Antibody variants against a DUF2294 family protein

The target is a DUF2294 family protein from Sulfolobaceae: MKLILNAIEELSSSIIEWYGNYVKKIVVGGKSFSDKRENEEVIYLLVLDKVSKISIFSRGEIFLFFYNKLLKSKTIDQFKSKYGSLPKILGIVLSPKELEYEIPLVDYVMKNGYVLFDREVEENG

The starting antibody Fv, with heavy (H:) and light (L:) chains each numbered sequentially: VH: QITLKESGPTLVKPTQTLTLTCTFSGFDPLTTYYLDSWIRQPPGKALEWLASINYYDSKYYNPSLKSRLTVTKDTSKNQVVLTMTNMDPVDTATYYCARFEGQEKAYWGQGTLVTVSS VL: DIQMTQSPSSLSTSVGDRVTITCRASQDIFIMLAWYQQKPGKAPKLLIYDASTLQSGVASRFSGSGSGTDFTFTISSLQPEDVATYFCQQMTLPPLTFGQGTKLEIK

Predicted complex (target, then binder):
Amino acid sequence: MKLILNAIEELSSSIIEWYGNYVKKIVVGGKSFSDKRENEEVIYLLVLDKVSKISIFSRGEIFLFFYNKLLKSKTIDQFKSKYGSLPKILGIVLSPKELEYEIPLVDYVMKNGYVLFDREVEENG
Amino acid sequence: QITLKESGPTLVKPTQTLTLTCTFSGFDPLTTYYLDSWIRQPPGKALEWLASINYYDSKYYNPSLKSRLTVTKDTSKNQVVLTMTNMDPVDTATYYCARFEGQEKAYWGQGTLVTVSS
Amino acid sequence: DIQMTQSPSSLSTSVGDRVTITCRASQDIFIMLAWYQQKPGKAPKLLIYDASTLQSGVASRFSGSGSGTDFTFTISSLQPEDVATYFCQQMTLPPLTFGQGTKLEIK
């Protein structure tokens, strides 16, 4: 879990630093978390303000930009050295309102995932 | 209230390395969600982003110029430093530093004109 | 890189006229677009962020609209102090990219 968590934290830091207050929540789940196996799929749910009017394709490009930046990091070199492959991170980018849409995969991750960042907790805590 | 000021040489010869310093004052030390940037503007032309650095020392570079650029910061002096190698007359521009706090706040220095000529 | 194509490159009009400037992004940037005013010898000043949200202290004659790839900046009634160059800027993805600018003059 340590290498994949380090990778996810580095990815999240880059996104938070770029988008600032627009980042409302980050939740991670998938087989890497349910099965506790670092070389399995991670589902990365990014709740980003002001994206409700952009296409799913364009939201995917936002995630892929930061994912590709992560792939050039020393953290990923360590992961590749241990597992012989890149981490399998699936990014889902939603607006806060879209969390209410009852999308099964999103609801599962929100209920069972690890909350990496929550703007309300950061502002209140 | 954030004030930014660029300092460094105003005249550089071709092939030399340019070093510019941005000094910050009046900022809120509790704010950690910002991006400090270097942006240039050739006379009569569009603004061109060069490099950025954030609170956590993550760095971003304009891909077309990346081999020539280094951005660093010195938190003890409240400074961000840009180094640009192998200067050429086409690099003549006004160089700005700026701080972006999310999408809604932008603070700019006054800019410094750097002329590259022999 | 996300390219920003701004038009017109220059505009000369009369006090009281409505001014319209457009920006087109090479890909969907949703609403993460800013409009700046720059007077000669001065740094850019942020007027509008999130495509349509007016910055604090900015006159209500300035407005912005659009989302996705097509954005519009409007001055409802041009004033003499509005003579400047105007730029759009996208902040959706690195690198930060800017429109070419529109030089606004009064006849």

All structures and binding outcomes here are computational estimates, and none has been measured.

1. What does L:P94D do to a position where proline rests against the target's Trp18 and Phe65? Prediction: The edit is expected to hurt. The mutant cannot be placed reliably on the target, so its contacts are unknown. A charged aspartate is probably a poor substitute for a nonpolar ring beside two aromatic side chains. The starting design remains the parent sequence.

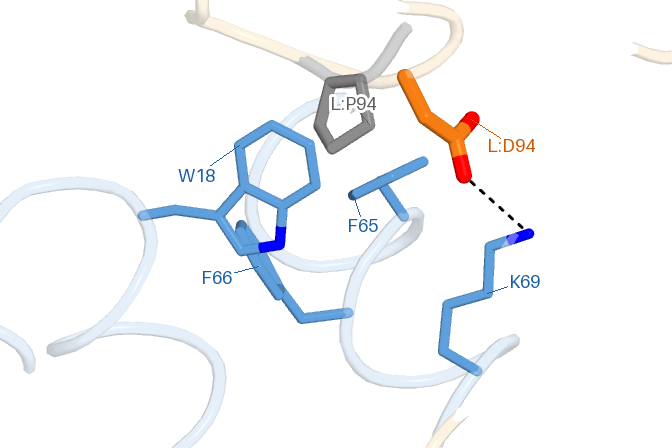
L:P94D near target Trp18, Phe65 and Phe66, with the old side chain in gray, the new one in orange and target residues in blue. Only one of the repeated predictions is pictured each time, with dashes for its possible hydrogen bonds; only those that persist from model to model count as bonds in the text.

2. How does L:F30R fare, given that L:Phe30 lies against target Lys50, Val51, Ile54 and Ile62? Prediction: The calculation disfavors it, and phenylalanine stays. Again, no dependable binding geometry emerges. Arginine would bring a positive charge to a largely hydrophobic patch that already has a lysine, which may account for the loss.

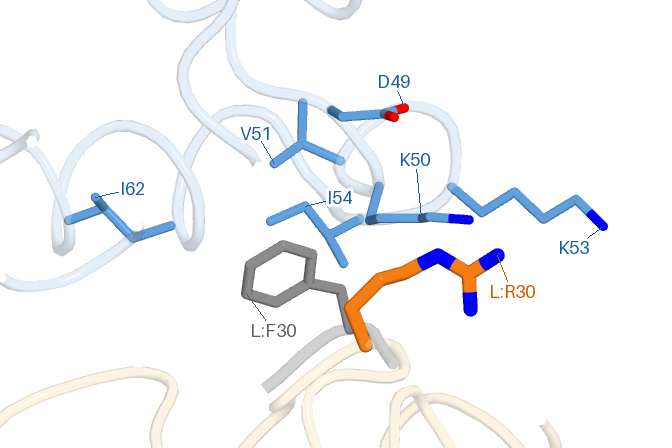
L:F30R with target Lys50, Val51, Ile54 and Ile62.

3. H:Tyr34 only grazes target Glu17, so what follows from H:Y34H? Prediction: The score is essentially unchanged, and the edit is not kept. Histidine is just as peripheral. Elsewhere, H:Tyr56 picks up target Ser13, while some contacts with Trp18, Ile54 and Glu61 drop away, apparently at little net cost.

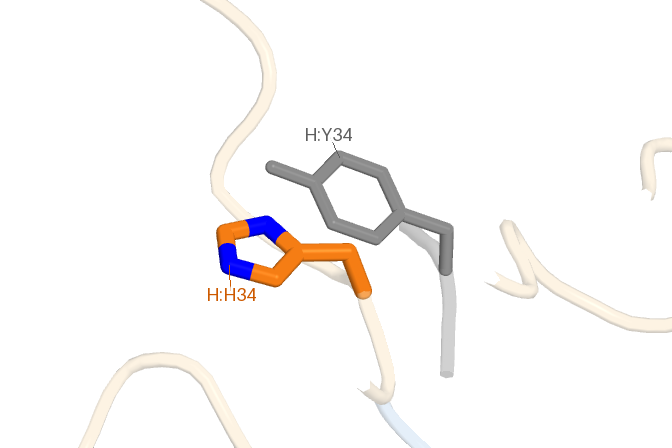
H:Y34H, with no target residue near enough to be shown.

4. L:Thr92 touches target Ile62 and hydrogen-bonds to Tyr19 through its own backbone. What happens with L:T92Y? Prediction: This mutant is far superior by the score and becomes the parent sequence. Tyrosine keeps both contacts, adds a backbone hydrogen bond to target Trp18 and also bonds to the backbone of Ser58. Its neighbor L:Leu93 now meets target Glu61, although L:Asp28 loses Ile54 and Ser58, and H:Tyr60 loses Trp18. The large ring plausibly fills space beside Ile62 that threonine leaves open.

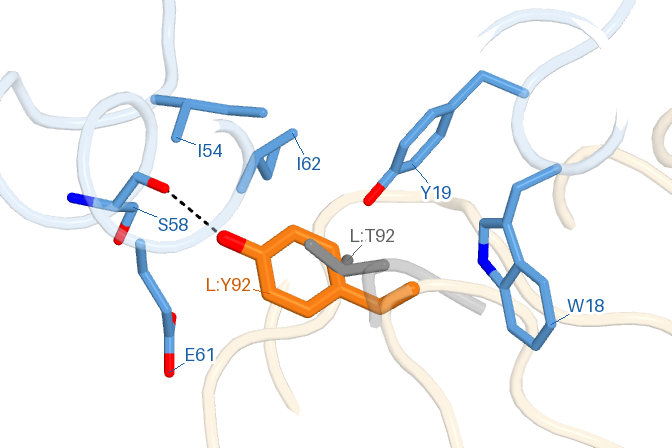
L:T92Y among target Trp18, Tyr19, Ser58 and Ile62.

5. What is the effect of L:Y92F, which takes the hydroxyl off the residue contacting target Trp18, Tyr19, Ser58 and Ile62? Prediction: The effect is neutral, so tyrosine is retained. Phenylalanine still lies against Ile62 and keeps the backbone bond to Tyr19, but the bonds to Trp18 and Ser58 disappear. This suggests that the advantage over threonine comes mainly from the ring, with little owed to the extra hydrogen bonds.

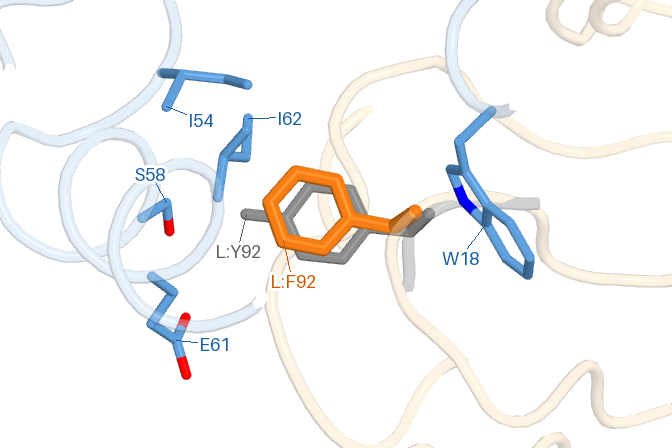
L:Y92F beside target Trp18, Ser58 and Ile62.

6. H:Gly102 makes only faint contact with target Glu17, Trp18 and Gly20. How does adding a side chain through H:G102F play out? Prediction: The predicted effect is negative, and glycine stays. The phenylalanine settles against target Ile16 and Gly20, and H:Gln103 gains contact with Trp18, so the contacts alone do not explain the decline. The loop may need the flexibility or small size of glycine.

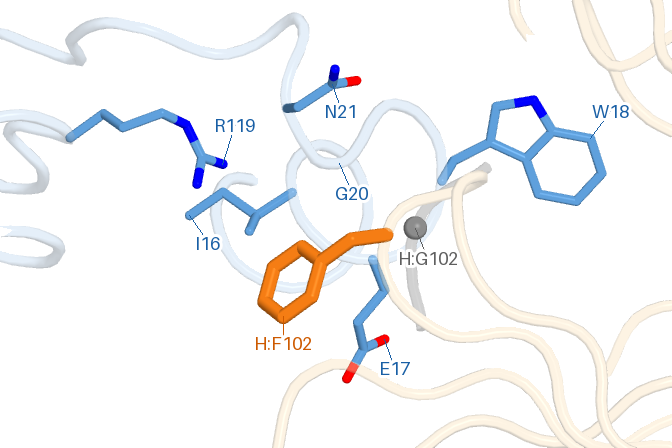
H:G102F near target Ile16, Glu17, Trp18 and Gly20.

7. H:Gln103 hydrogen-bonds to the backbone of target Trp18 and leans on Tyr19 and Tyr22. What does H:Q103L bring? Prediction: It is strongly disfavored by the calculation and is dropped. Leucine holds on to Tyr22 alone. Its branched hydrocarbon side chain cannot replace the amide's hydrogen bond, and losing that bond along with the Tyr19 contact is the likely cause.

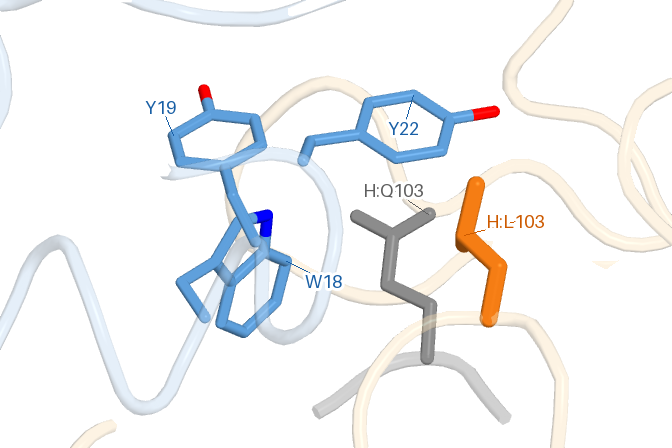
H:Q103L with target Trp18, Tyr19 and Tyr22.

8. Does L:I31T matter, where isoleucine sits against target Tyr22? Prediction: The mutant scores about level with the parent sequence, which is left as it is. The smaller, more polar threonine only brushes Tyr22, implying that this particular hydrophobic contact contributes little.

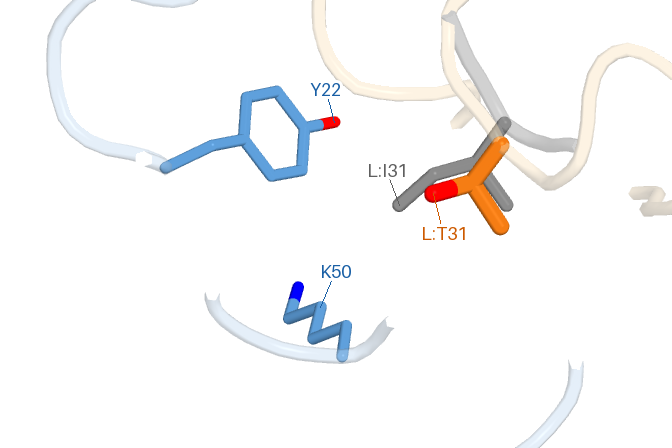
L:I31T next to target Tyr22 and Lys50.

9. In the current parent sequence, L:Phe30 contacts target Lys50 and Ile54. How does L:F30I compare? Prediction: The edit is expected to help, and it is carried forward. Isoleucine keeps both partners and adds Val51. Meanwhile, H:Tyr60 gains target Phe65, L:Tyr92 gives up its bond to Ser58, and L:Leu93 leaves Glu61. Taken with the arginine result, this suggests a patch that prefers nonpolar side chains and fits a compact, branched one better than a flat ring.

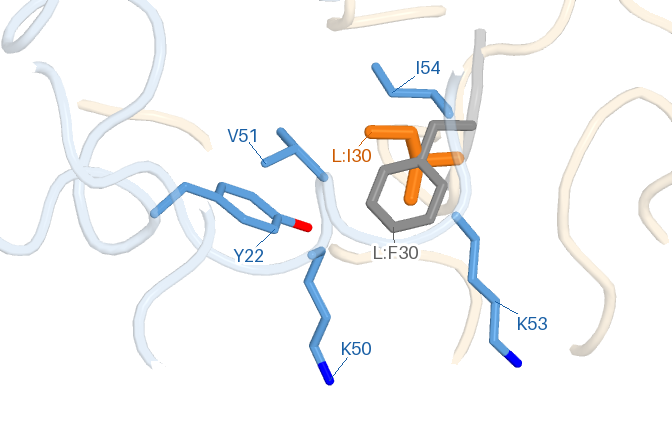
L:F30I alongside target Lys50, Val51 and Ile54.

10. H:Tyr33 spreads across target Ser13, Ile16 and Glu17. What comes of H:Y33T? Prediction: The calculation shows no clear preference, and tyrosine remains. Threonine makes just glancing contact with Ile16 and Glu17. The contacts do not reveal why giving up so much packing costs so little.

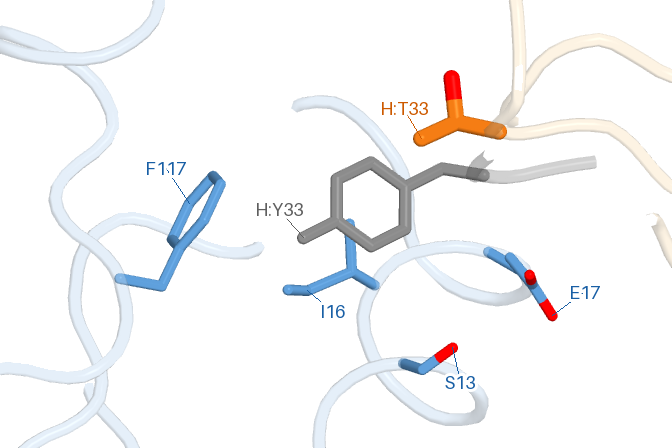
H:Y33T with target Ser13, Ile16, Glu17 and Phe117.

11. What about H:Y34R, which puts a positive charge where tyrosine skims target Glu17? Prediction: No real change is expected, and the edit is set aside. Arginine hardly reaches Glu17 and forms no salt bridge, while H:Glu104 loses its packing against target Asn21. As with histidine, the position seems too peripheral for its chemistry to count.

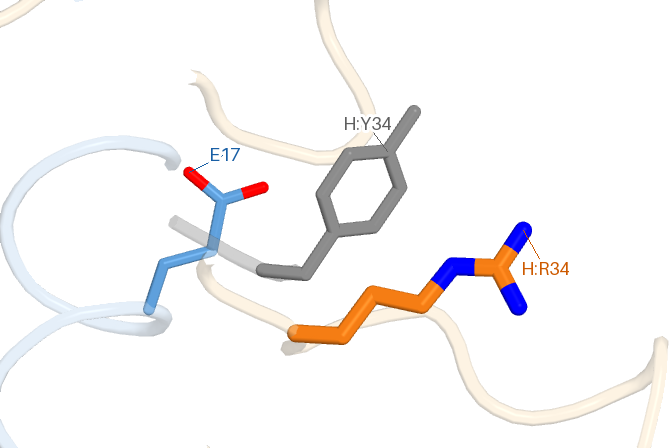
H:Y34R and target Glu17.

12. H:Tyr60 rests on target Phe65 and Lys69. How does the design respond to H:Y60N? Prediction: The calculation favors this mutant, making it the new parent sequence. Asparagine lets go of Phe65 but stays against Lys69 and hydrogen-bonds to it, while the backbone bond from H:Lys59 to that lysine is lost. Target Glu17 also gains packing from H:Leu35 and a backbone-to-backbone bond with H:Gly102. A small amide is a natural partner for lysine's amino group and may let the heavy chain seat more closely.

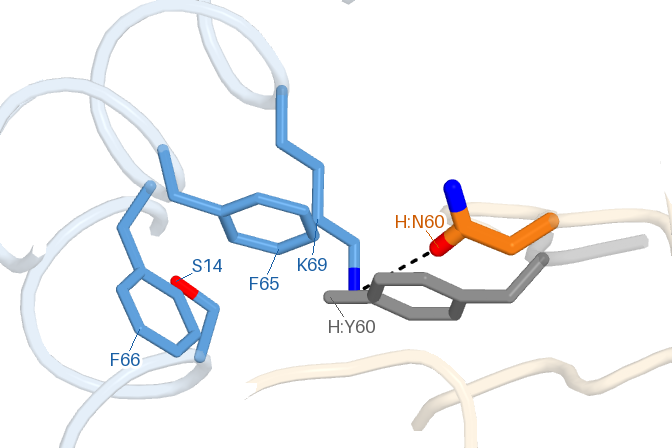
H:Y60N near target Phe65, Phe66 and Lys69.

13. H:Tyr55 has no consistent contact with the target. Does H:Y55R make a difference? Prediction: The two score about the same, so the parent sequence stands. Arginine comes only to the fringe of target Ser13 and Glu17, and H:Leu35 loses its contact with Glu17. A flexible charge that probably stays in water has little to offer here.

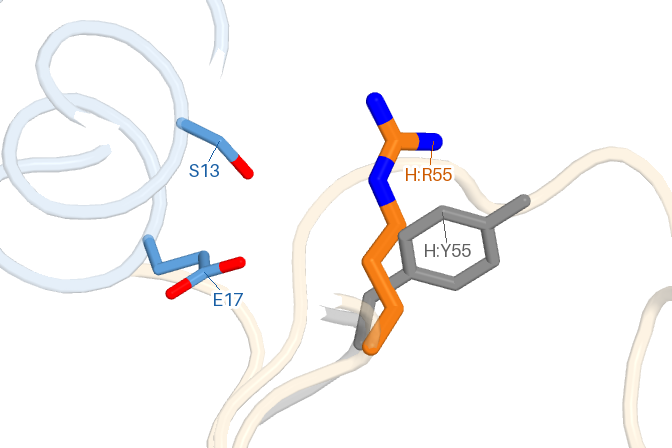
H:Y55R with target Ser13 and Glu17.

14. H:Tyr33 now covers target Phe117 as well as Ser13, Ile16 and Glu17. Where does H:Y33V rank? Prediction: It is inferior by the score and is not adopted. Valine keeps only Ile16 and Glu17. H:Asn54 loses its hydrogen bond to Glu17, and H:Glu104 detaches from target Asn21. A new salt bridge from H:Asp57 to target Lys74 and a backbone bond from L:Tyr92 to Trp18 evidently do not compensate. Since the similarly sized threonine is tolerated, size alone is an unlikely explanation. A hydroxyl may matter, or the difference may reflect the changed parent sequence.

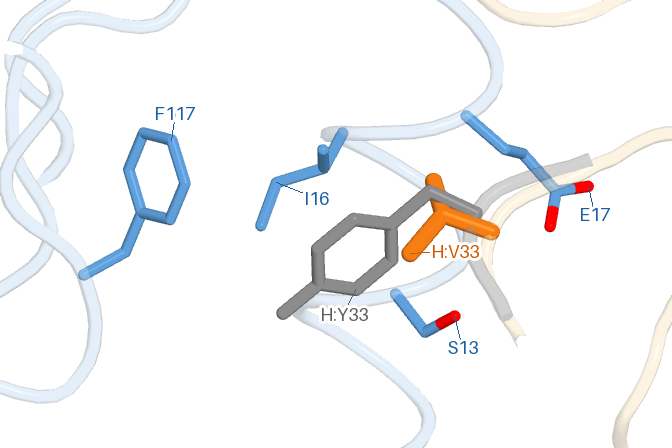
H:Y33V beside target Ser13, Ile16, Glu17 and Phe117.

15. L:Met91 hydrogen-bonds through its backbone to target Trp18. What does L:M91F change? Prediction: Its predicted effect is negative, and methionine is kept. The backbone bond survives, but H:Gln103 no longer lies against target Tyr19. The rigid ring may disturb the nearby heavy-chain loop in a way that flexible methionine does not.

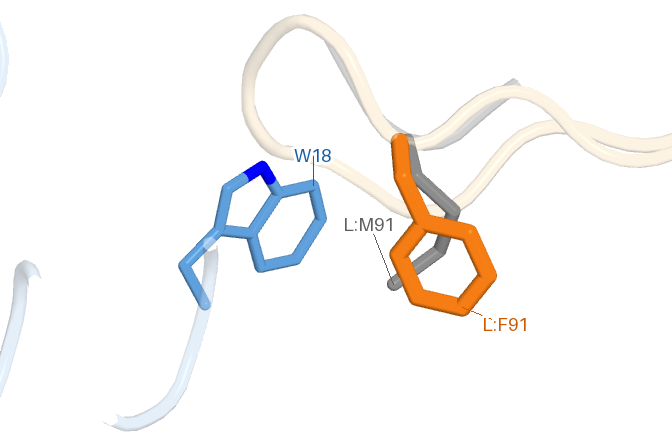
L:M91F next to target Trp18.

The top-ranked design combines L:T92Y, L:F30I and H:Y60N. It is far superior to the start by the score, and its interface is modelled with confidence.

Its sequence is: VH: QITLKESGPTLVKPTQTLTLTCTFSGFDPLTTYYLDSWIRQPPGKALEWLASINYYDSKNYNPSLKSRLTVTKDTSKNQVVLTMTNMDPVDTATYYCARFEGQEKAYWGQGTLVTVSS VL: DIQMTQSPSSLSTSVGDRVTITCRASQDIIIMLAWYQQKPGKAPKLLIYDASTLQSGVASRFSGSGSGTDFTFTISSLQPEDVATYFCQQMYLPPLTFGQGTKLEIK

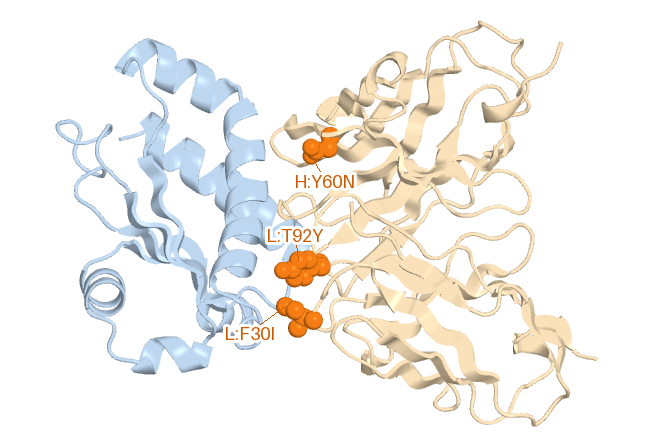
The whole final complex, with the target in pale blue, the binder in pale orange and the side chains that differ from the start as orange spheres.

For this target, the predictions favor a light chain that covers the hydrophobic surface with well-fitting, uncharged side chains. That means isoleucine at L:30 against target Lys50, Val51 and Ile54, an aromatic ring at L:92 against Ile62, and proline at L:94 against Trp18, Phe65 and Phe66. On the heavy chain they favor amides, with asparagine at H:60 bonding to target Lys69 and glutamine at H:103 beside Tyr19 and Tyr22. Tyrosine suits H:33 over target Ile16 and Glu17, although threonine is tolerated in an earlier parent sequence.

The calculations argue against the charged residues tried at L:30 and L:94, phenylalanine at H:102 or L:91, valine at H:33 and especially leucine at H:103. The edits tried at L:31, H:34 and H:55 make little difference, and simply placing an arginine in the vicinity of target Glu17 brings no predicted gain in binding.